Client: The target is a bacterial ketosteroid isomerase-like protein.

Target sequence: MENAIAGLARRYFDAFQAADRAAMEALLAPDFTFTSPFDDHISREAYFTRCWPHAGSFRFRDDKAIFVDGSNCVIVYETEGKSGGTFRNAELFRFADGQLRSIDVFFGFIPKEILKQSD

Starting nanobody: QLQLVESGGGLVQAGGSMRLSCAASGTISDRVMGWHRQAPGKQRELVAKILLDATYYDDSVKGRFTISRDNTKNTVYLQMNSLKVEDTAVYYCAARLWWDTTPKYWGQGTQVTVSS

Co-folded model of the target and the binder:
């Protein structure tokens, strides 16, 4: 039986991959914030405006590494983009009351590596 | 549906400078933004790319051209110094998501003509 926090984390990635808006709305807390190298503490509304349009754009590989500590977890994952690009990231998920309160995204690469890819 | 509009092209003397701008209709902060150029009878070629603080330049323009961007204005720039006749081309702004490998969005282009 999988840890409940790990299960919630997998539901996030499944909802994003399937572009299942209703599932994502049920997961994200009202005060949810999202942080990445591109966005700094953006609101739930801004996440749905800026990040969610990319839902369904790539597949998450099944071999995620998930490390749980209390109501938080870190997920290391790899993706395969629809145009053939791949990347690995780590994300820190913080949960409260069964809902995702925040995500912090950390790149598993440096931007120069991305610029070396063919244009 | 990102729209890109280039401006700033024109006629310039060899040795001169020119700055191109590319206005985007939406957020560019998470995109690889780039400039490409196409001279008459040639294939379109990459000039420069930018993602976050990282930049990449074709060897033919290194030290002379600088790509930059202003995410608050959704605008990308190409500063072109020490221009040569061989820089004459139509210059195109391009965008791709950082996890893609080819640009999906292109501007209509702006002509740069360098006279001797």
């Amino acid at each position: 039986m999988e840890n409940a926090i790990a299960g919630l984390a997998r539901r996030y990635f499944d909802a994003f991959q399937a572009a299942d808006r209703a599932a994502m709305e049920a997961l994200l807390a009202p005060d949810f914030t999202f942080t990445s190298p591109f966005d700094d503490h953006i609101s739930r509304e801004a996440y749905f405006t800026r990040c969610w349009p990319h839902a369904g754009s790539f597949r998450f590989r099944d071999d995620k590494a998930i490390f749980v500590d209390g109501s938080n977890c870190v997920i290391v994952y790899e993706t395969e983009g629809k145009s053939g690009g791949t990347f690995r990231n780590a994300e820190l998920f913080r949960f409260a009351d069964g809902q995702l309160r925040s995500i912090d995204v950390f790149f598993g690469f440096i931007p120069k590596e991305i610029l070396k890819q063919s244009d | 549906q990102l729209q890109l509009v280039e401006s700033g092209g024109g006629l310039v003397q060899a040795g001169g400078s020119m700055r191109l701008s590319c206005a985007a209709s939406g957020t560019i902060s998470d995109r690889v933004m780039g400039w490409h150029r196409q001279a008459p009878g040639k294939q379109r070629e990459l000039v420069a790319k930018i993602l976050l603080d990282a930049t990449y330049y074709d060897d033919s323009v290194k030290g002379r051209f600088t790509i930059s961007r202003d995410n608050t204005k959704n605008t990308v720039y190409l500063q072109m110094n020490s221009l040569k006749v061989e820089d004459t081309a139509v210059y195109y702004c391009a965008a791709r998501l950082w996890w893609d490998t080819t640009p999906k969005y292109w501007g209509q282009g702006t002509q740069v003509t360098v006279s001797s």

Consultant: All the structures and outcomes here are computed predictions about the interface, not measurements.

Client: The first step is p.Trp99Tyr, numbering each chain sequentially. The binder's Trp99, in CDR3, rests against target His54, Phe58 and Phe87. What happens?

Consultant: The variant is a better predicted binder and becomes the best design so far. Tyr99 hydrogen-bonds to target His54 and touches Ser57 and Phe58, although binder Trp98 and Thr101 lose some contacts. A six-membered ring may fit here more comfortably.

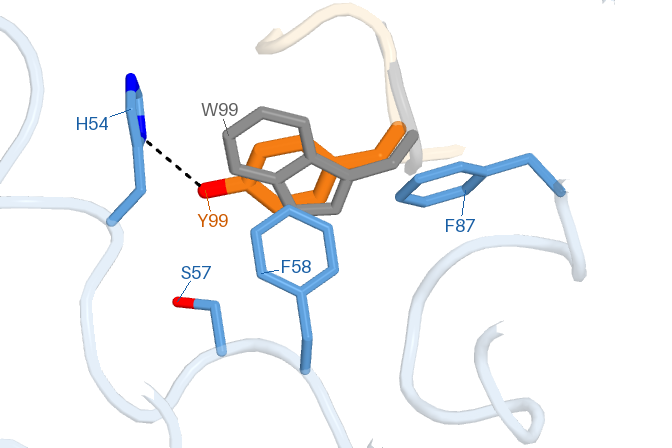
The p.Trp99Tyr swap, with the old side chain gray, the new one orange, and target His54, Ser57, Phe58 and Phe87 blue. In every panel, a dashed line is a polar contact in that particular model; only those that persist from model to model count as bonds in the text.

Client: Building on that, what about p.Val32Ile in CDR1, where valine touches target Leu115?

Consultant: Predicted affinity is about the same, so valine stays. Isoleucine also meets Leu115, and binder Tyr56 reaches target Lys116. The extra carbon seems merely tolerated.

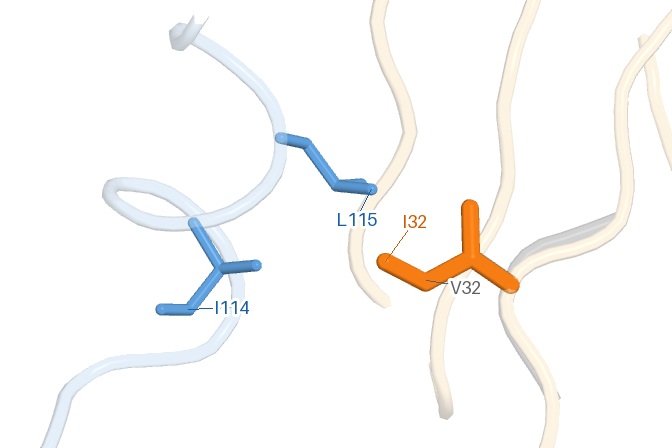
The p.Val32Ile swap beside target Ile114 and Leu115.

Client: And p.Tyr99Phe? The tyrosine hydrogen-bonds to target His54 and lies against Ser57 and Phe58.

Consultant: It is computed to be neutral, and Tyr99 remains. Phenylalanine contacts all three, plus target Phe87, which suggests that the ring's fit matters more than the hydrogen bond.

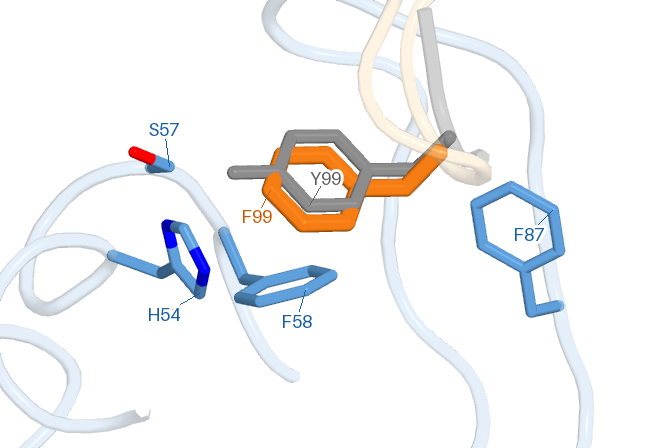
The p.Tyr99Phe swap among target His54, Ser57, Phe58 and Phe87.

Client: Arg96 in CDR3 forms a salt bridge with target Asp119. How does p.Arg96Met fare?

Consultant: It is expected to reduce affinity sharply and is dropped. No reliable binding arrangement emerges. Methionine is long but uncharged, so losing the charge pair is a plausible cause.

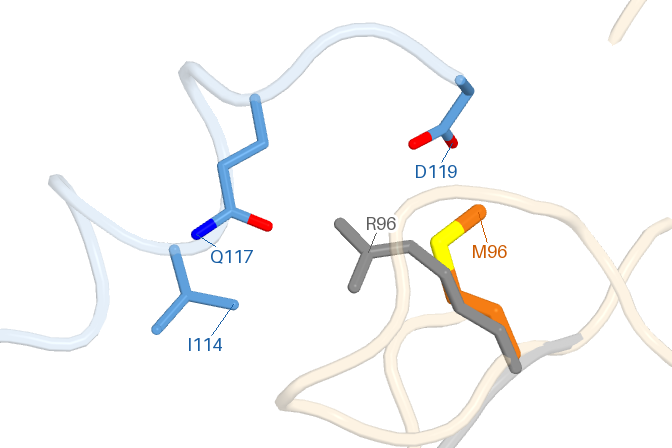
The p.Arg96Met variant laid onto the earlier pose, near target Ile114, Gln117 and Asp119.

Client: What of p.Ala54Arg? This CDR2 alanine sits against target Pro111 and Lys112.

Consultant: That is a far poorer predicted binder, so alanine stays. Arginine only grazes target Ile110 and Leu115, while binder Leu51 loses target Pro111 and binder Tyr56 loses Leu115. A long, positive side chain probably suits neither the tight space nor the nearby lysine.

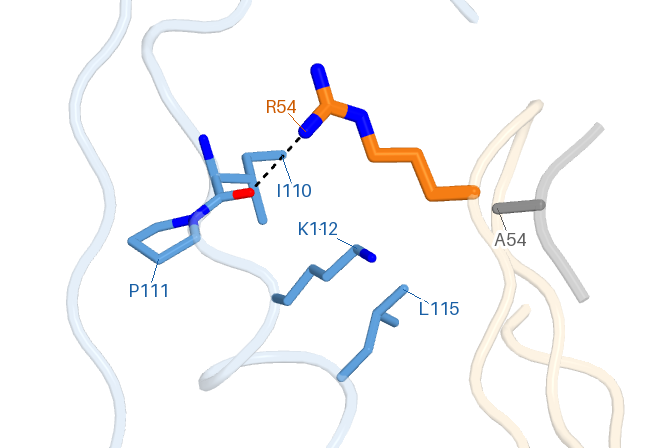
The p.Ala54Arg swap with target Ile110, Pro111, Lys112 and Leu115.

Client: This step pairs p.Leu52Tyr with p.Arg96Tyr. Leu52 in CDR2 contacts target Pro37, Phe38 and Pro111, and Arg96 pairs with target Asp119.

Consultant: Together they are computed to be strongly unfavorable, and neither is kept. The binder cannot be placed with confidence. Lost charge or added bulk could be responsible, and this step cannot separate them.

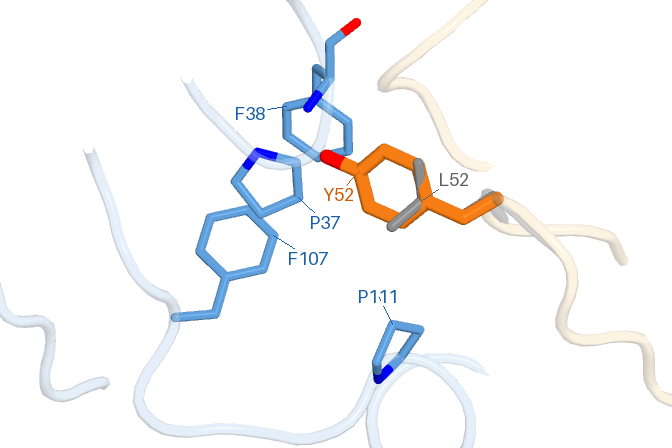
The p.Leu52Tyr swap, overlaid on the earlier pose, with target Pro37, Phe38, Phe107 and Pro111.

Client: Trp98 in CDR3 nestles among target Phe38, Phe87 and Phe109. What does p.Trp98Lys do?

Consultant: It is expected to hurt badly, so tryptophan stays. The modelled complex becomes uncertain. Lysine presumably cannot replace a broad aromatic face, and burying its charge among phenylalanines would be costly.

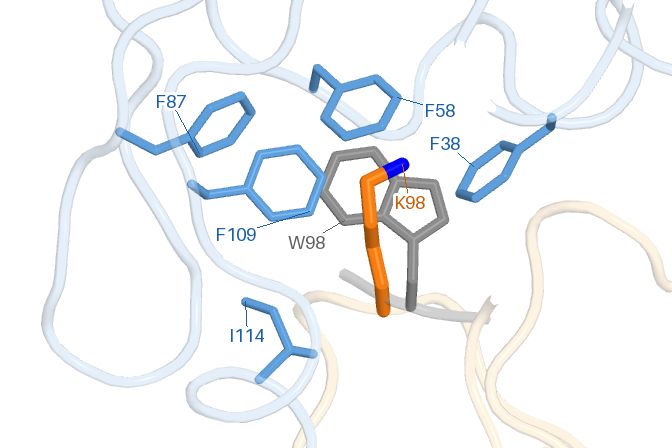
The p.Trp98Lys swap amid target Phe38, Phe58, Phe87, Phe109 and Ile114.

Client: What about p.Leu52Tyr alone, replacing the leucine against target Pro37, Phe38 and Pro111?

Consultant: The result is a much poorer predicted binder, also set aside, so this swap is damaging even with binder Arg96 intact. Tyrosine touches the same residues, and the contacts don't explain the loss. Its rigid ring or polar hydroxyl may fit badly.

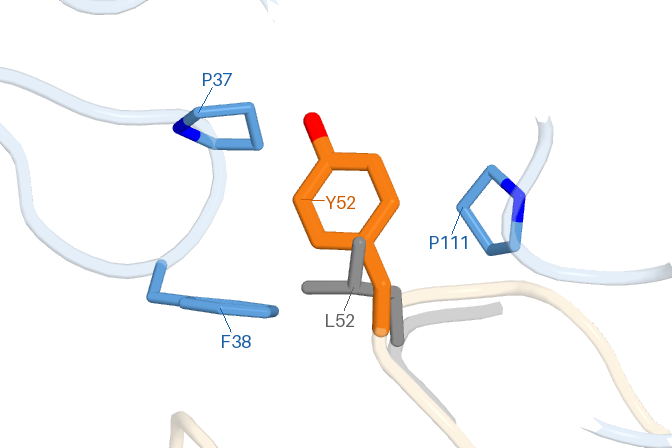
The p.Leu52Tyr swap against target Pro37, Phe38 and Pro111.

Client: Next come p.Asp30Glu and p.Pro103Lys together. Asp30 in CDR1 touches target Phe38 and hydrogen-bonds to His54, while Pro103 in CDR3 leans on target Asp119.

Consultant: The pair is expected to enhance affinity, and both join the best design so far. Glu30 keeps those contacts and also lies against His54, despite approaching the like charge of target Asp39. Lys103 has no steady partner, but binder Lys104 gains a salt bridge to Asp119. Binder Trp98 regains target Ile114, and binder Leu97 loses His54. Longer reach or the new bridge could contribute, but neither swap can be credited alone.

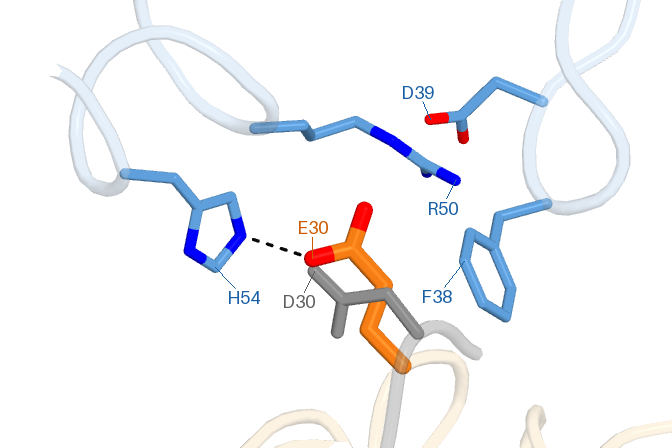
The p.Asp30Glu swap near target Phe38, Asp39, Arg50 and His54.

Client: Ser29 in CDR1 only brushes target Phe38. Does p.Ser29Asn matter?

Consultant: Predicted binding is essentially unchanged, and serine stays. Asparagine hydrogen-bonds to target Asp39, perhaps just replacing a bond to water.

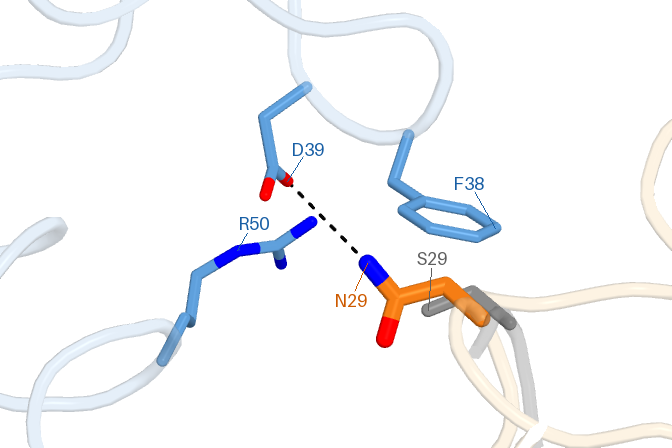
The p.Ser29Asn swap with target Phe38, Asp39 and Arg50.

Client: How about p.Ile50Leu with p.Arg96Phe? Ile50 in CDR2 hardly reaches target Leu115, and Arg96 still bridges to target Asp119.

Consultant: The combination is computed to be highly unfavorable and is discarded. Leu50 remains peripheral, while Phe96 only skims Asp119. Binder Lys104 loses its bridge too, although binder His36 gains a hydrogen bond to that aspartate. Given the methionine result, losing arginine is the likelier cause, though it isn't isolated here.

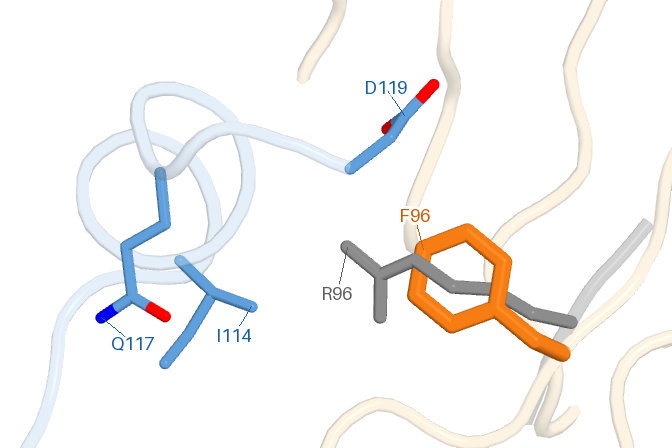
The p.Arg96Phe swap beside target Ile114, Gln117 and Asp119.

Client: Leu51 in CDR2 sits among target Phe38, Pro111, Ile114 and Leu115. What comes of p.Leu51Phe?

Consultant: This swap is expected to help and is carried forward. Phenylalanine keeps the same partners, and binder Leu52 now reaches target Phe107. The larger ring probably fills this hydrophobic patch more fully.

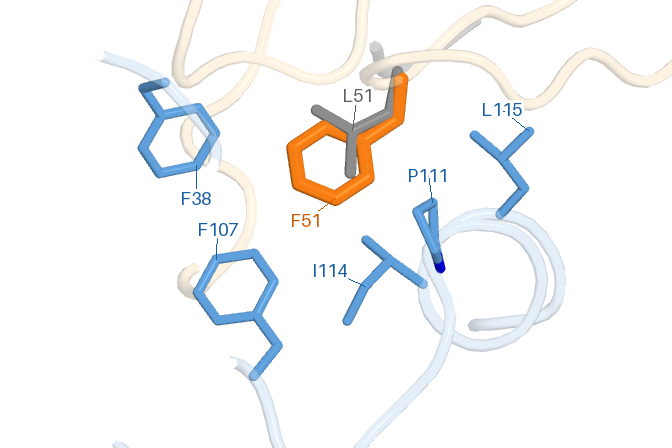
The p.Leu51Phe swap among target Phe38, Phe107, Pro111, Ile114 and Leu115.

Client: With that Leu52 touching target Pro37, Phe38, Phe107 and Pro111, what about p.Leu52Met?

Consultant: It is a comparable predicted binder, so leucine stays. Methionine holds those contacts except Phe107. A flexible, nonpolar chain apparently adapts where tyrosine does not.

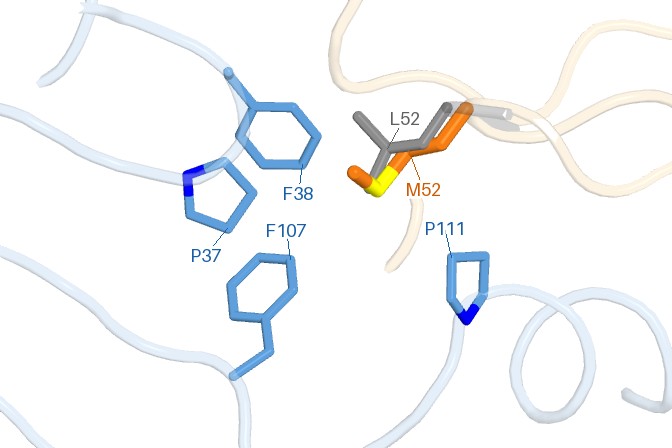
The p.Leu52Met swap against target Pro37, Phe38, Phe107 and Pro111.

Client: In the best design so far, Leu97 in CDR3 again touches target His54. And p.Leu97Gly?

Consultant: It is expected to reduce affinity greatly and is not kept. No dependable pose is found. Glycine removes the side chain and may also loosen the loop that presents binder Trp98 and Tyr99.

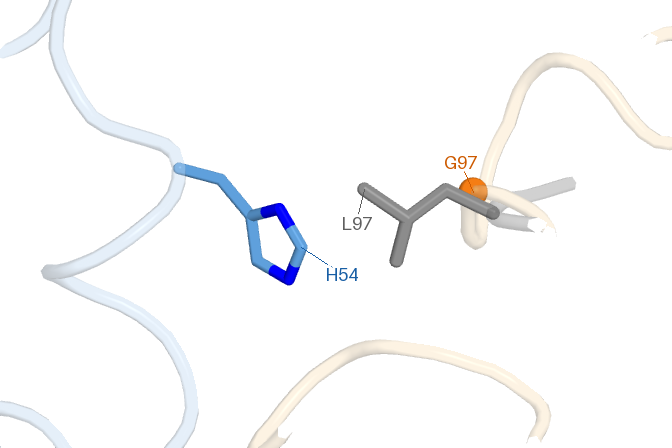
The p.Leu97Gly swap next to target His54.

Client: Thr102 in CDR3 makes glancing contact with target Ser83. How does p.Thr102Asp compare?

Consultant: The computed effect is negligible, and threonine remains. Aspartate hydrogen-bonds to Ser83, but the cost of shedding water may cancel the gain.

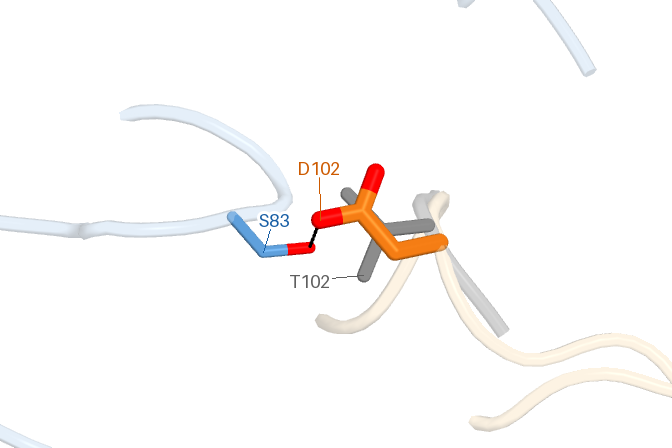
The p.Thr102Asp swap next to target Ser83.

Client: Consider p.Lys49Met with p.Tyr99His. Lys49 in CDR2 touches target Leu115, hydrogen-bonds to its backbone and forms a salt bridge with Asp119. Tyr99 hydrogen-bonds to target His54 and rests against it, Ser57, Phe58 and Phe87.

Consultant: That makes a poorer predicted binder, so both are dropped. Met49 retains only nonpolar contact with Leu115, and binder Arg96 also loses its salt bridge. His99 keeps just the His54 bond and the Phe58 contact. Weaker charge pairing, reduced ring contact or both could explain it.

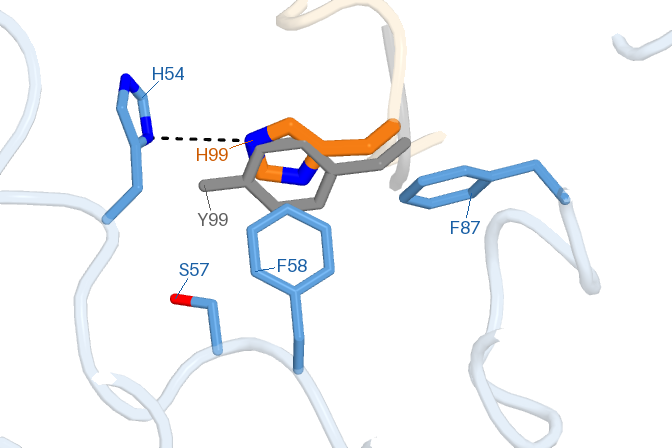
The p.Tyr99His swap with target His54, Ser57, Phe58 and Phe87.

Client: And p.Val32Phe, at the valine against target Leu115?

Consultant: It is computed to be unfavorable, and valine stays. Phenylalanine touches target Ile114, Leu115 and Ser118. However, binder Lys49 trades its Asp119 bridge for hydrogen bonds to Ser118, binder Arg96 loses its bond to the Ile114 backbone, and binder Ala54 loses target Pro111. The ring may push this stretch of the target out of place.

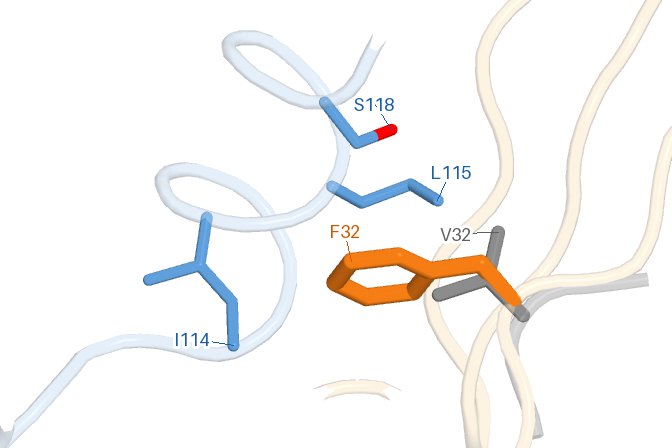
The p.Val32Phe swap beside target Ile114, Leu115 and Ser118.

Client: Which design is best overall?

Consultant: The one carrying p.Asp30Glu, p.Leu51Phe, p.Trp99Tyr and p.Pro103Lys. It is a far better predicted binder than the start, with a confidently modelled interface.

Its sequence: QLQLVESGGGLVQAGGSMRLSCAASGTISERVMGWHRQAPGKQRELVAKIFLDATYYDDSVKGRFTISRDNTKNTVYLQMNSLKVEDTAVYYCAARLWYDTTKKYWGQGTQVTVSS

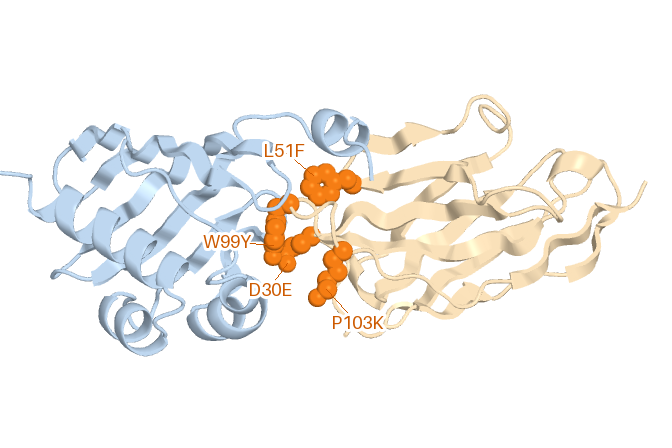
The whole final complex, with the target pale blue, the binder pale orange and the changed side chains as orange spheres.

Client: So what does this target want from a binder?

Consultant: The predictions favor well-fitted hydrophobic side chains. On the binder, that means Trp98 among the target's phenylalanines, Phe51 against target Phe38 and the helix bearing Ile114 and Leu115, leucine or methionine at 52, and tyrosine or phenylalanine at 99. They also favor positive charge around target Asp119, most clearly from binder Arg96, with Lys49 and Lys104 alongside. Binder Glu30 and Lys103 are supported only as a pair.

They argue against removing the charge at binder position 96, and against glycine at 97, lysine at 98, tyrosine at 52, arginine at 54 and phenylalanine at 32. Extra hydrogen bonds from positions 29 and 102 bring no predicted gain.